Side-chain replacements in a minibinder against a MarR-type protein

The target was an HTH marR-type domain-containing protein from Actinomycetes, possibly represented here by a single domain.

Target sequence: MTNPTETELDFVDEVAVFFADEGMPLISGRVIGWLLISDPPEQSAADLARVLEVSRSSISSSAKLLTPSGLVESVRKRGQRQEYLRIGADGWSRMLANRYAKTTAFRQIVERGLSVLGESSTGRRDRLENVAELYAFLEVELPAMWDRWGQWQASRRP

Its site comprised a largely acidic helical stretch from Glu6 to Asp21, a loop from Gly23 to Pro25, the helical residues Leu26, Ile27 and Arg30, and a serine-rich segment from Glu53 to Ser61. The binder had 65 residues and met this surface with two helices.

Starting binder sequence: MRLREVVRRFTRRYDALREEYEELVERGEISPDDADFALWKANKAFNKAVRRFVRRERRERRRRR

Predicted starting complex, target first:
């Protein structure tokens, strides 16, 4: 188990600032930043608390924030209580895919809005119709794009 | 002051607030929803402060170059 260098911590902090612009707590971005470069790739809550100089409670809260997106995964070894965190194998792709997973739900809201307006409100429908068209396009294209990414990765791995 | 020190400072302050609110919720003194809202507000304030620091640091680096 190795202490981070000054330049490694600078990288960790750049990652934290990046995600903070998207609303993430700084500690959670620092967790991501360290997990991207840590050795071993998986880190216990105790390791993260030590390296990042925070409480284990804050690491636990970060895990709850980060694991639903798929970016970070929690693993436990058989017969052990200690939980480890790591960047998932396709964690970045999964995080991005989960960010866009709500397109169907929002399209359904848009469709209800069009129903509320009815056909006699032609001028008021344009903005919703434009959104509906975009989301219909994305529902076709995003899965295809993620499939192409998967094929790209498979072609690069033995 | 370096970016790392600013990030560490606000990380430590957020960590302290989280521990305080978790204790208050455990004692029943505030609701979990109220604690979550307070932490969300603190997060927004801290992220804004860091953003200000980054912008200031970029201006100062340009002047020195």
């Amino acid at each position: 188990m190795t202490n981070p260098t000054e330049t490694e911590l600078d990288f960790v902090d750049e990652v934290a600032v990046f995600f903070a612009d998207e609303g993430m707590p700084l500690i959670s971005g620092r967790v991501i930043g360290w997990l991207l470069i840590s050795d071993p790739p998986e880190q216990s809550a105790a390791d993260l608390a030590r390296v990042l100089e925070v409480s284990r409670s804050s690491i636990s809260s970060s895990a709850k924030l980060l694991t639903p997106s798929g970016l970070v995964e929690s693993v436990r070894k058989r017969g052990q209580r200690q939980e480890y965190l790591r960047i998932g194998a396709d964690g970045w792709s999964r995080m991005l895919a989960n960010r866009y997973a709500k397109t169907t739900a929002f399209r359904q809201i848009v469709e209800r809005g069009l129903s509320v307006l009815g056909e006699s409100s032609t001028g008021r429908r344009d903005r919703l119709e434009n959104v509906a068209e975009l989301y219909a396009f994305l529902e076709v294209e995003l899965p295809a794009m993620w499939d192409r990414w998967g094929q790209w990765q498979a072609s690069r791995r033995p | 002051m370096r970016l790392r020190e600013v990030v560490r400072r606000f990380t430590r302050r957020y960590d302290a607030l989280r521990e305080e609110y978790e204790e208050l919720v455990e004692r029943g003194e505030i609701s979990p929803d109220d604690a979550d809202f307070a932490l969300w507000k603190a997060n927004k304030a801290f992220n804004k402060a860091v953003r200000r620091f980054v912008r200031r640091e970029r201006r100062e680096r340009r002047r020195r170059r």

Nothing was tested in the laboratory, and every structure and effect on binding was a computed prediction. Each candidate was built from, and compared with, the best design so far, called the incumbent. Throughout, replaced residues belong to the binder and their contact partners to the target.

The first candidate carried glutamate in place of Arg13, which had no steady contact, and glutamine in place of Arg18, which hydrogen-bonded to the target's Ser61. Together they raised predicted affinity, and the candidate became the incumbent. Glu13 still made no steady contact, while Gln18 hydrogen-bonded to both Ser58 and Ser61. A compact amide may suit these hydroxyls, although neither replacement was tested alone. The binder's Arg8 also left the target's Glu53 and moved near Arg30.

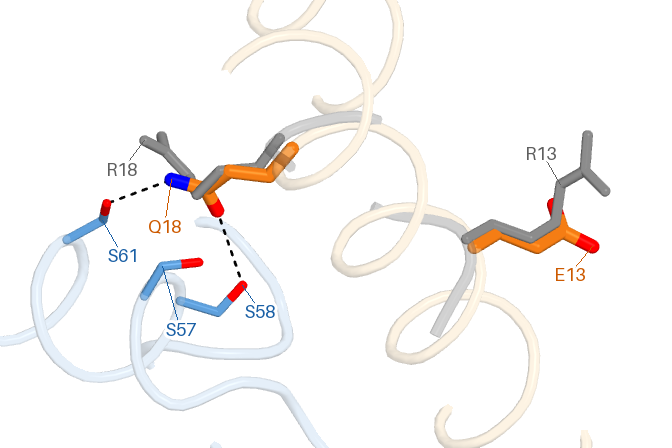
Glutamine in place of Arg18 and glutamate in place of Arg13, with old side chains in gray, new ones in orange and the target's Ser57, Ser58 and Ser61 in blue. These views use one predicted model apiece and draw its polar contacts as dashes; the discussion ignores those that don't recur across predictions.

The next had alanine in place of Arg4, which formed salt bridges with Glu6 and Asp10, and asparagine in place of Val7, which rested against Asp13 and Arg30. In silico, affinity fell sharply. No reliable complex emerged, perhaps because charge pairing and nonpolar packing were removed together.

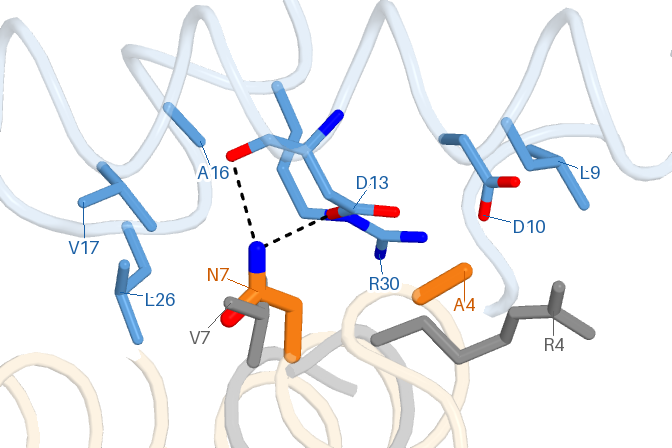
Alanine in place of Arg4 and asparagine in place of Val7, near the target's Asp10, Asp13 and Arg30.

Glycine in place of Thr11, which lay against Ile27 and Arg30, came with proline in place of Asn43, which touched Pro25 and hydrogen-bonded to the Gly23 backbone. Predicted binding deteriorated greatly against the incumbent. The binder could not be placed with confidence. Both new residues tend to destabilize helices, so the fold may have suffered along with the contacts.

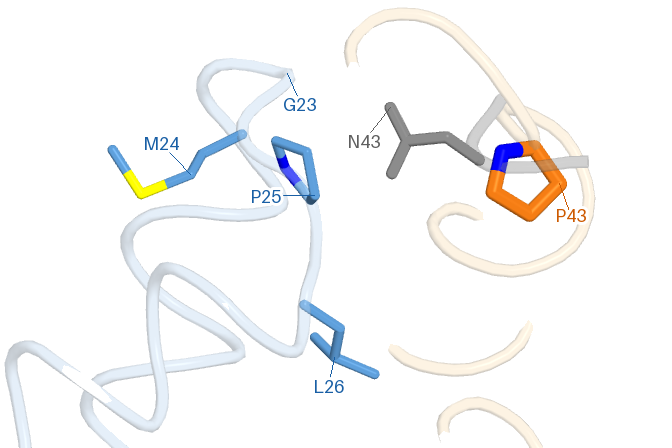
Proline in place of Asn43, beside the target's Gly23, Met24 and Pro25.

Lysine was then tried in place of Arg51, which only grazed Ala20 and Asp21. Predicted affinity was essentially unchanged, and arginine stayed. Lys51 formed a salt bridge with Asp21, but such pairs often contribute little when water competes for both charges.

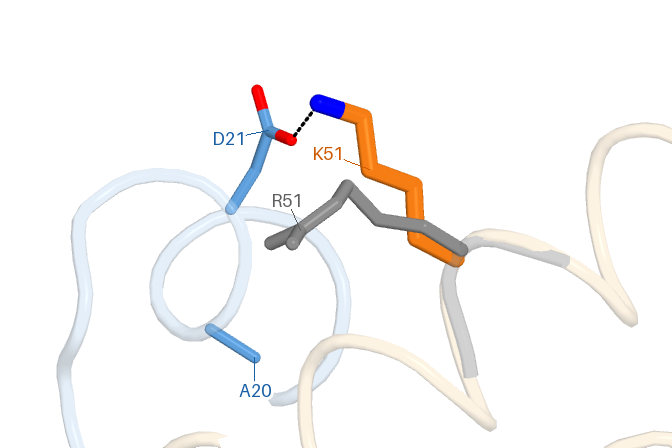
Lysine in place of Arg51, near the target's Ala20 and Asp21.

Another candidate put tyrosine in place of Arg4, the partner of Glu6 and Asp10, and valine in place of Phe10, which packed against Leu26. Modelling indicated lower affinity. Tyr4 merely brushed the acidic helix, and Val10 hardly reached Leu26. The binder's Arg2 picked up Glu6, apparently without making up for the lost charge or lost packing.

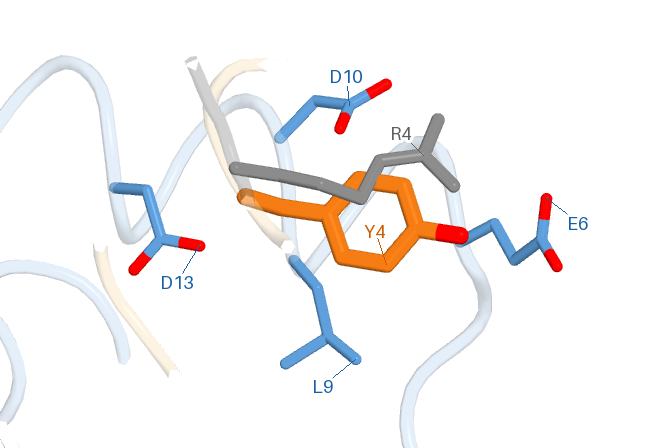
Tyrosine in place of Arg4, facing the target's Glu6, Leu9, Asp10 and Asp13.

Serine in place of Glu19 shortened a side chain that leaned on Ser55. Computed binding held steady, and the incumbent remained. Ser19 almost lost touch with Ser55, suggesting that this contact mattered little.

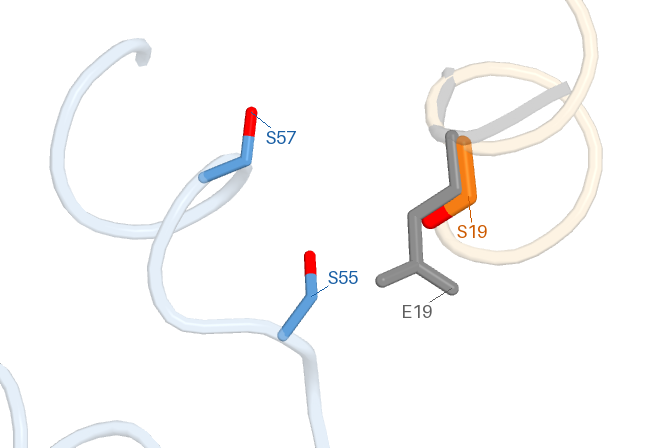
Serine in place of Glu19, near the target's Ser55 and Ser57.

In the second helix, aspartate in place of Asn47 was paired with tyrosine in place of Val50. The asparagine hydrogen-bonded to the backbone of Ala20 and Met24, and the valine packed against Val17 and Leu26. The pair lowered predicted affinity severely, leaving no dependable binding arrangement. Either altered hydrogen bonding or crowding by the ring could have been responsible.

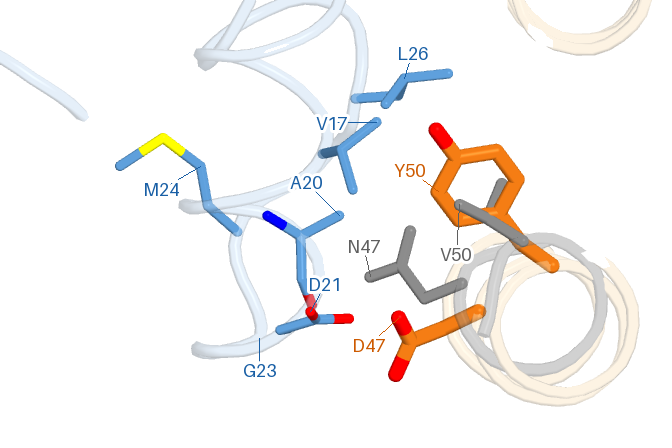
Aspartate in place of Asn47 and tyrosine in place of Val50, with the target's Val17, Ala20, Met24 and Leu26.

Aspartate in place of Asn47 was also tried alone, at the same contact with Ala20 and Met24. In silico, affinity again fell sharply, so this replacement was damaging by itself. No trustworthy complex was available, but the chemistry suggested a reason. Aspartate has nearly the shape of asparagine, yet cannot donate hydrogen bonds to backbone carbonyls, and it would bring negative charge near the target's Asp21.

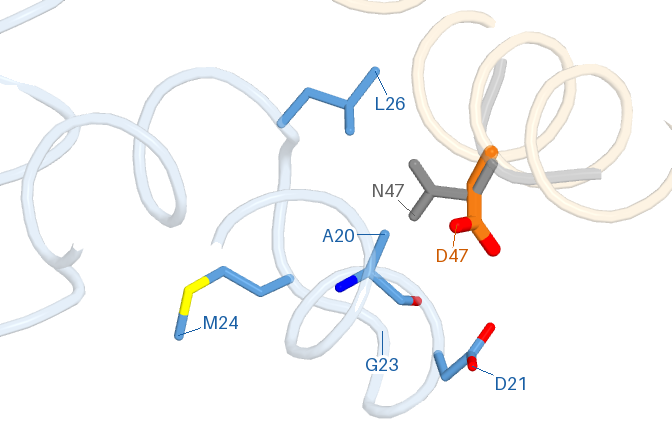
Aspartate in place of Asn47, with the target's Ala20, Asp21, Gly23 and Met24.

Glycine in place of Asp15 removed a side chain that packed against the target's Val54 and Ser55 and hydrogen-bonded to Ser58 and to the side chain and backbone of Ser55. Predicted binding deteriorated. Gly15 scarcely touched Ser58, and the binder's Gln18 lost its bond to Ser61, although Glu19 gained one to Ser55. The carboxylate had probably anchored the helix to the serines.

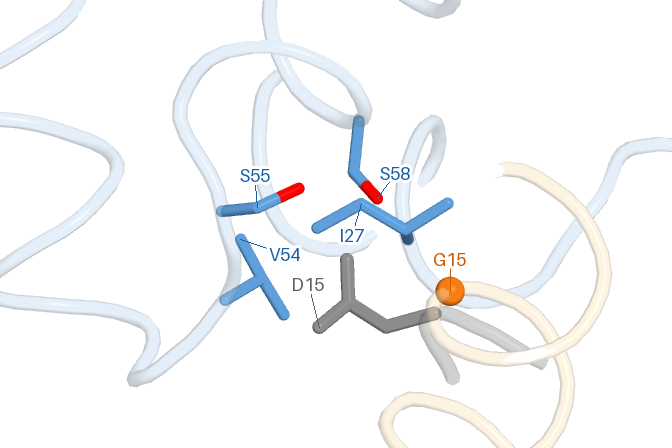
Glycine in place of Asp15, beside the target's Val54, Ser55 and Ser58.

Proline in place of Val7, which contacted Asp13 and Arg30, was combined with asparagine in place of Thr11, which contacted Ile27 and Arg30. The effect was a large drop in predicted affinity. The binder's position became uncertain. Proline may have distorted the first helix, and asparagine lacks the methyl group that threonine can offer Ile27.

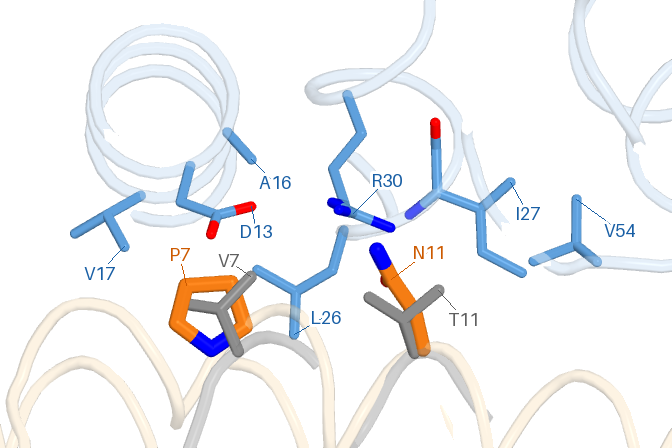
Proline in place of Val7 and asparagine in place of Thr11, near the target's Asp13, Ile27 and Arg30.

The following candidate had aspartate in place of Glu22, which hydrogen-bonded to Ser57, and methionine in place of Lys44, which had no stable partner. Modelling indicated higher affinity, and both were carried forward. Asp22 kept the bond to Ser57, Met44 found no steady contact, and the binder's Gln18 lost its bond to Ser58. These contacts did not explain the gain.

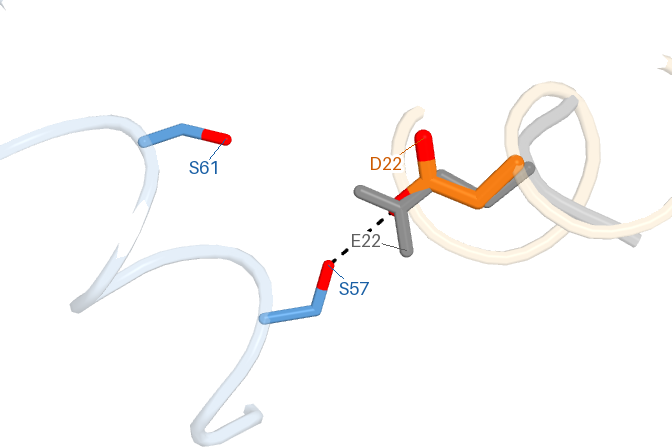
Aspartate in place of Glu22, near the target's Ser57 and Ser61.

Tyrosine was next put in place of Arg8, which now formed salt bridges with Glu6 and Asp13 and touched Leu9, but lay near the like-charged Arg30. Computed binding held steady, so the incumbent was kept. Tyr8 packed against Glu53 and hydrogen-bonded to it. This contact and relief from repulsion may have offset the lost salt bridges.

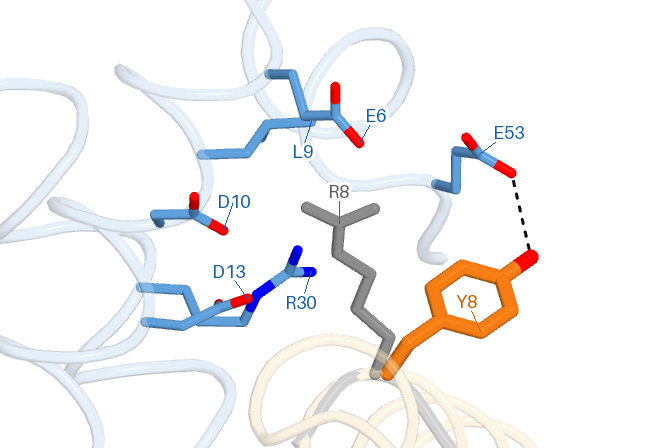
Tyrosine in place of Arg8, among the target's Glu6, Asp13, Arg30 and Glu53.

Tyrosine in place of Arg8 was then joined by lysine in place of Arg4, which paired with Glu6 and Asp10. Predicted affinity stayed about the same, and neither was adopted. Tyr8 again engaged Glu53, while Lys4 paired with Glu6 alone. Keeping a positive charge at position 4 seemed sufficient.

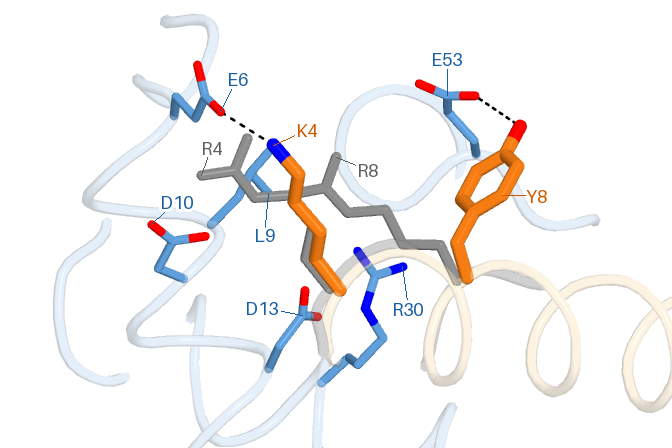
Lysine in place of Arg4 and tyrosine in place of Arg8, with the target's Glu6, Asp10 and Glu53.

Tryptophan in place of Tyr14, which lay against Pro25 and Ile27, accompanied histidine in place of Asp15, the partner of Ser55 and Ser58. In silico, affinity was far lower. No convincing complex was obtained. Loss of the carboxylate was a plausible cause, given the glycine result, although the larger rings may also have crowded the site.

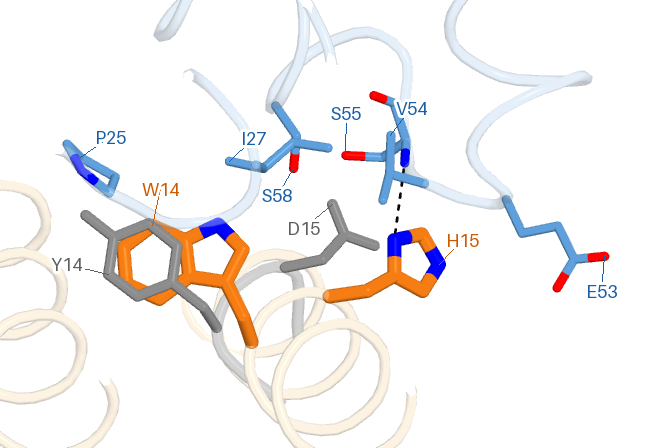
Tryptophan in place of Tyr14 and histidine in place of Asp15, with the target's Pro25, Ile27, Ser55 and Ser58.

Glutamate in place of Arg8 reversed the charge between the target's acidic helix and Arg30, while aspartate in place of Phe10 changed a residue now only just touching Leu26. Predicted binding deteriorated against the incumbent. Glu8 formed a salt bridge with Arg30, and the binder's Asp10 stayed at the edge of Leu26. The new pair may have been outweighed by lost salt bridges or by a charge beside leucine.

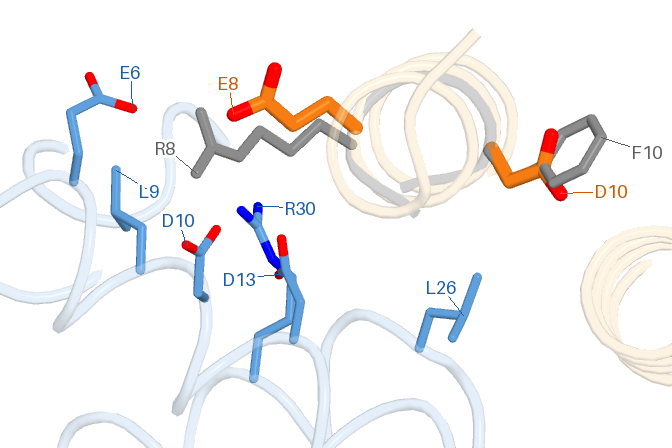
Glutamate in place of Arg8 and aspartate in place of Phe10, with the target's Asp13, Leu26 and Arg30.

Glutamate in place of Arg8, the partner of Glu6 and Asp13, was also combined with alanine in place of Val50, which packed against Val17 and Leu26. This lowered predicted affinity greatly, and the complex could not be modelled reliably. The charge reversal had still allowed a complex in the preceding candidate, which cast suspicion on lost packing at position 50 without isolating it.

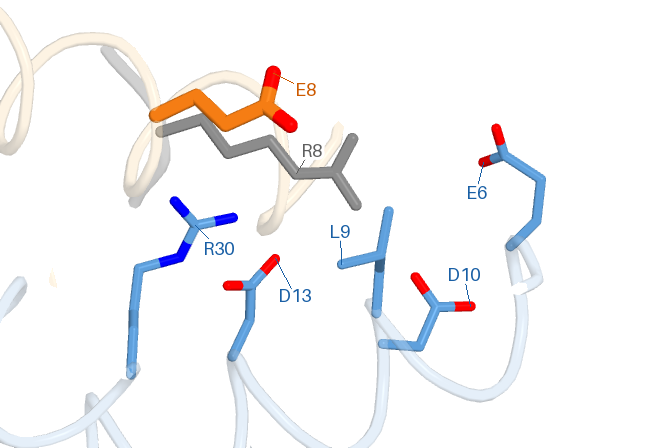
Glutamate in place of Arg8, near the target's Glu6, Asp10, Asp13 and Arg30.

Leucine was introduced both in place of Phe10, which skimmed Leu26, and in place of Arg51, which skimmed Ala20 and Asp21. Modelling indicated higher affinity, and this candidate became the incumbent. Leu10 packed against Leu26 and Leu51 against Asp21. The binder's Val54 also reached Val17 and its Arg12 paired with Glu53, while Arg8 left the acidic helix. Closer nonpolar packing probably helped, though neither leucine could be credited separately.

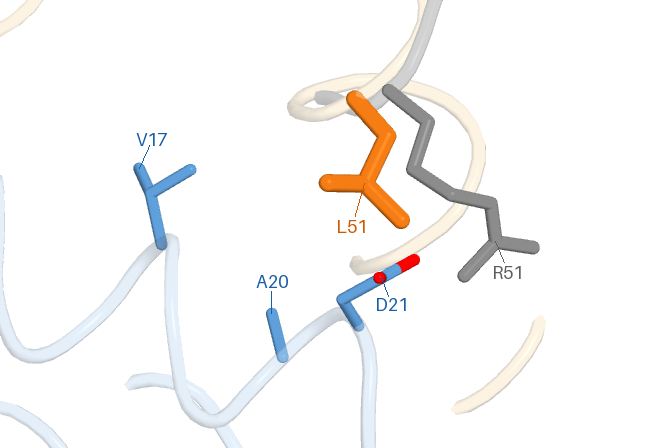
Leucine in place of Arg51, near the target's Val17, Ala20 and Asp21.

Arginine in place of Lys48 altered a position with no steady target contact. Computed binding held level, and lysine was retained. Arg48 likewise found no partner, as was reasonable for a conservative exchange away from the interface.

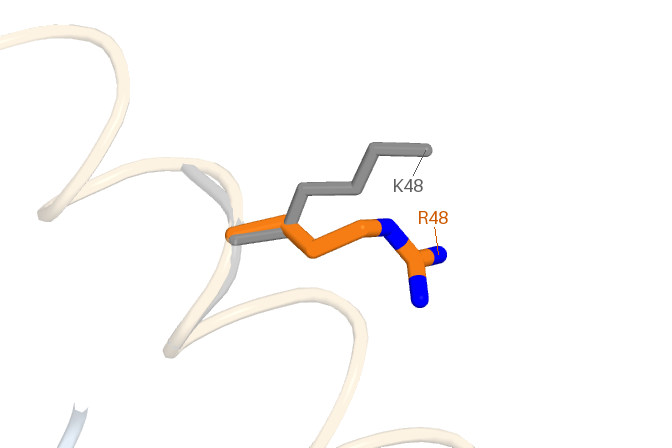
Arginine in place of Lys48, with no target residue close enough to be drawn.

Alanine in place of Tyr14 removed the ring lying against Pro25 and Ile27. It raised predicted affinity and was kept. Ala14 hardly touched Ile27, but the binder's Thr11 now packed against Leu26, and its Gln18 against Ser57 and Ser58. Hydrogen bonds from Glu19 to Ser55 and from Asn43 to Gly23 were lost. The smaller residue may have let the helix settle closer, an inference consistent with the poor result for the tryptophan-containing candidate.

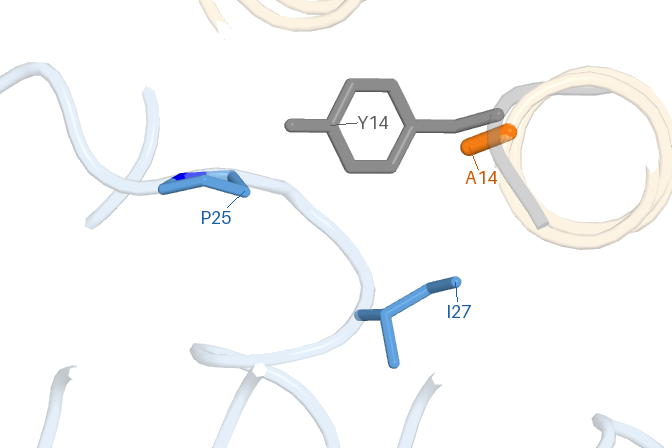
Alanine in place of Tyr14, beside the target's Pro25 and Ile27.

This last candidate was the best overall, with a confidently modelled interface and far better predicted binding than the starting design. It retained Leu10, Glu13, Ala14, Gln18, Asp22, Met44 and Leu51.

Final binder sequence: MRLREVVRRLTREADALQEEYDELVERGEISPDDADFALWKANMAFNKAVLRFVRRERRERRRRR

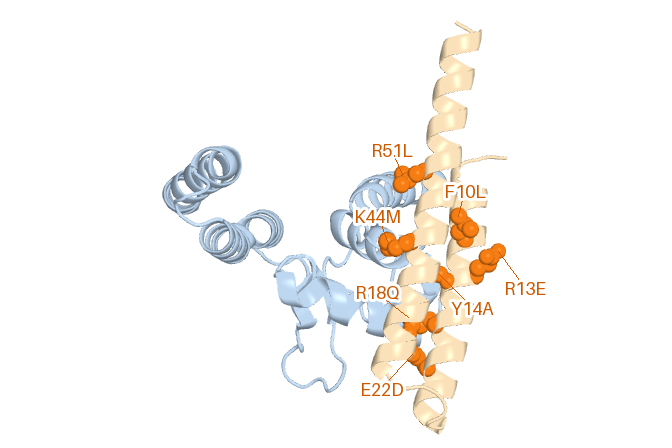
The whole final complex, with the target in pale blue, the binder in pale orange and side chains differing from the start as orange spheres.

The predictions favored a binder with well-placed polar anchors around compact nonpolar packing. The clearest requirements, each isolated by a single replacement, were asparagine at position 47 for the target's Ala20 and Met24 backbone, aspartate at 15 for Ser55 and Ser58, and a small residue at 14. Evidence from paired replacements supported a positive charge at 4 for Glu6 and Asp10, modest side chains at Val7, Leu10, Thr11 and Val50 for the surface around Asp13, Val17, Leu26 and Ile27, and leucine at 51 against Asp21. Short polar residues at 18 and 22 suited Ser57, Ser58 and Ser61, while positions 8, 19 and 48 tolerated some variation.

The same predictions argued against aspartate at 47, glycine at 15 and a bulky ring at 14. Less directly, they disfavored proline within the helices, acidic residues at 8 and 10, and changes of size at 50. A new salt bridge did not by itself ensure better predicted binding.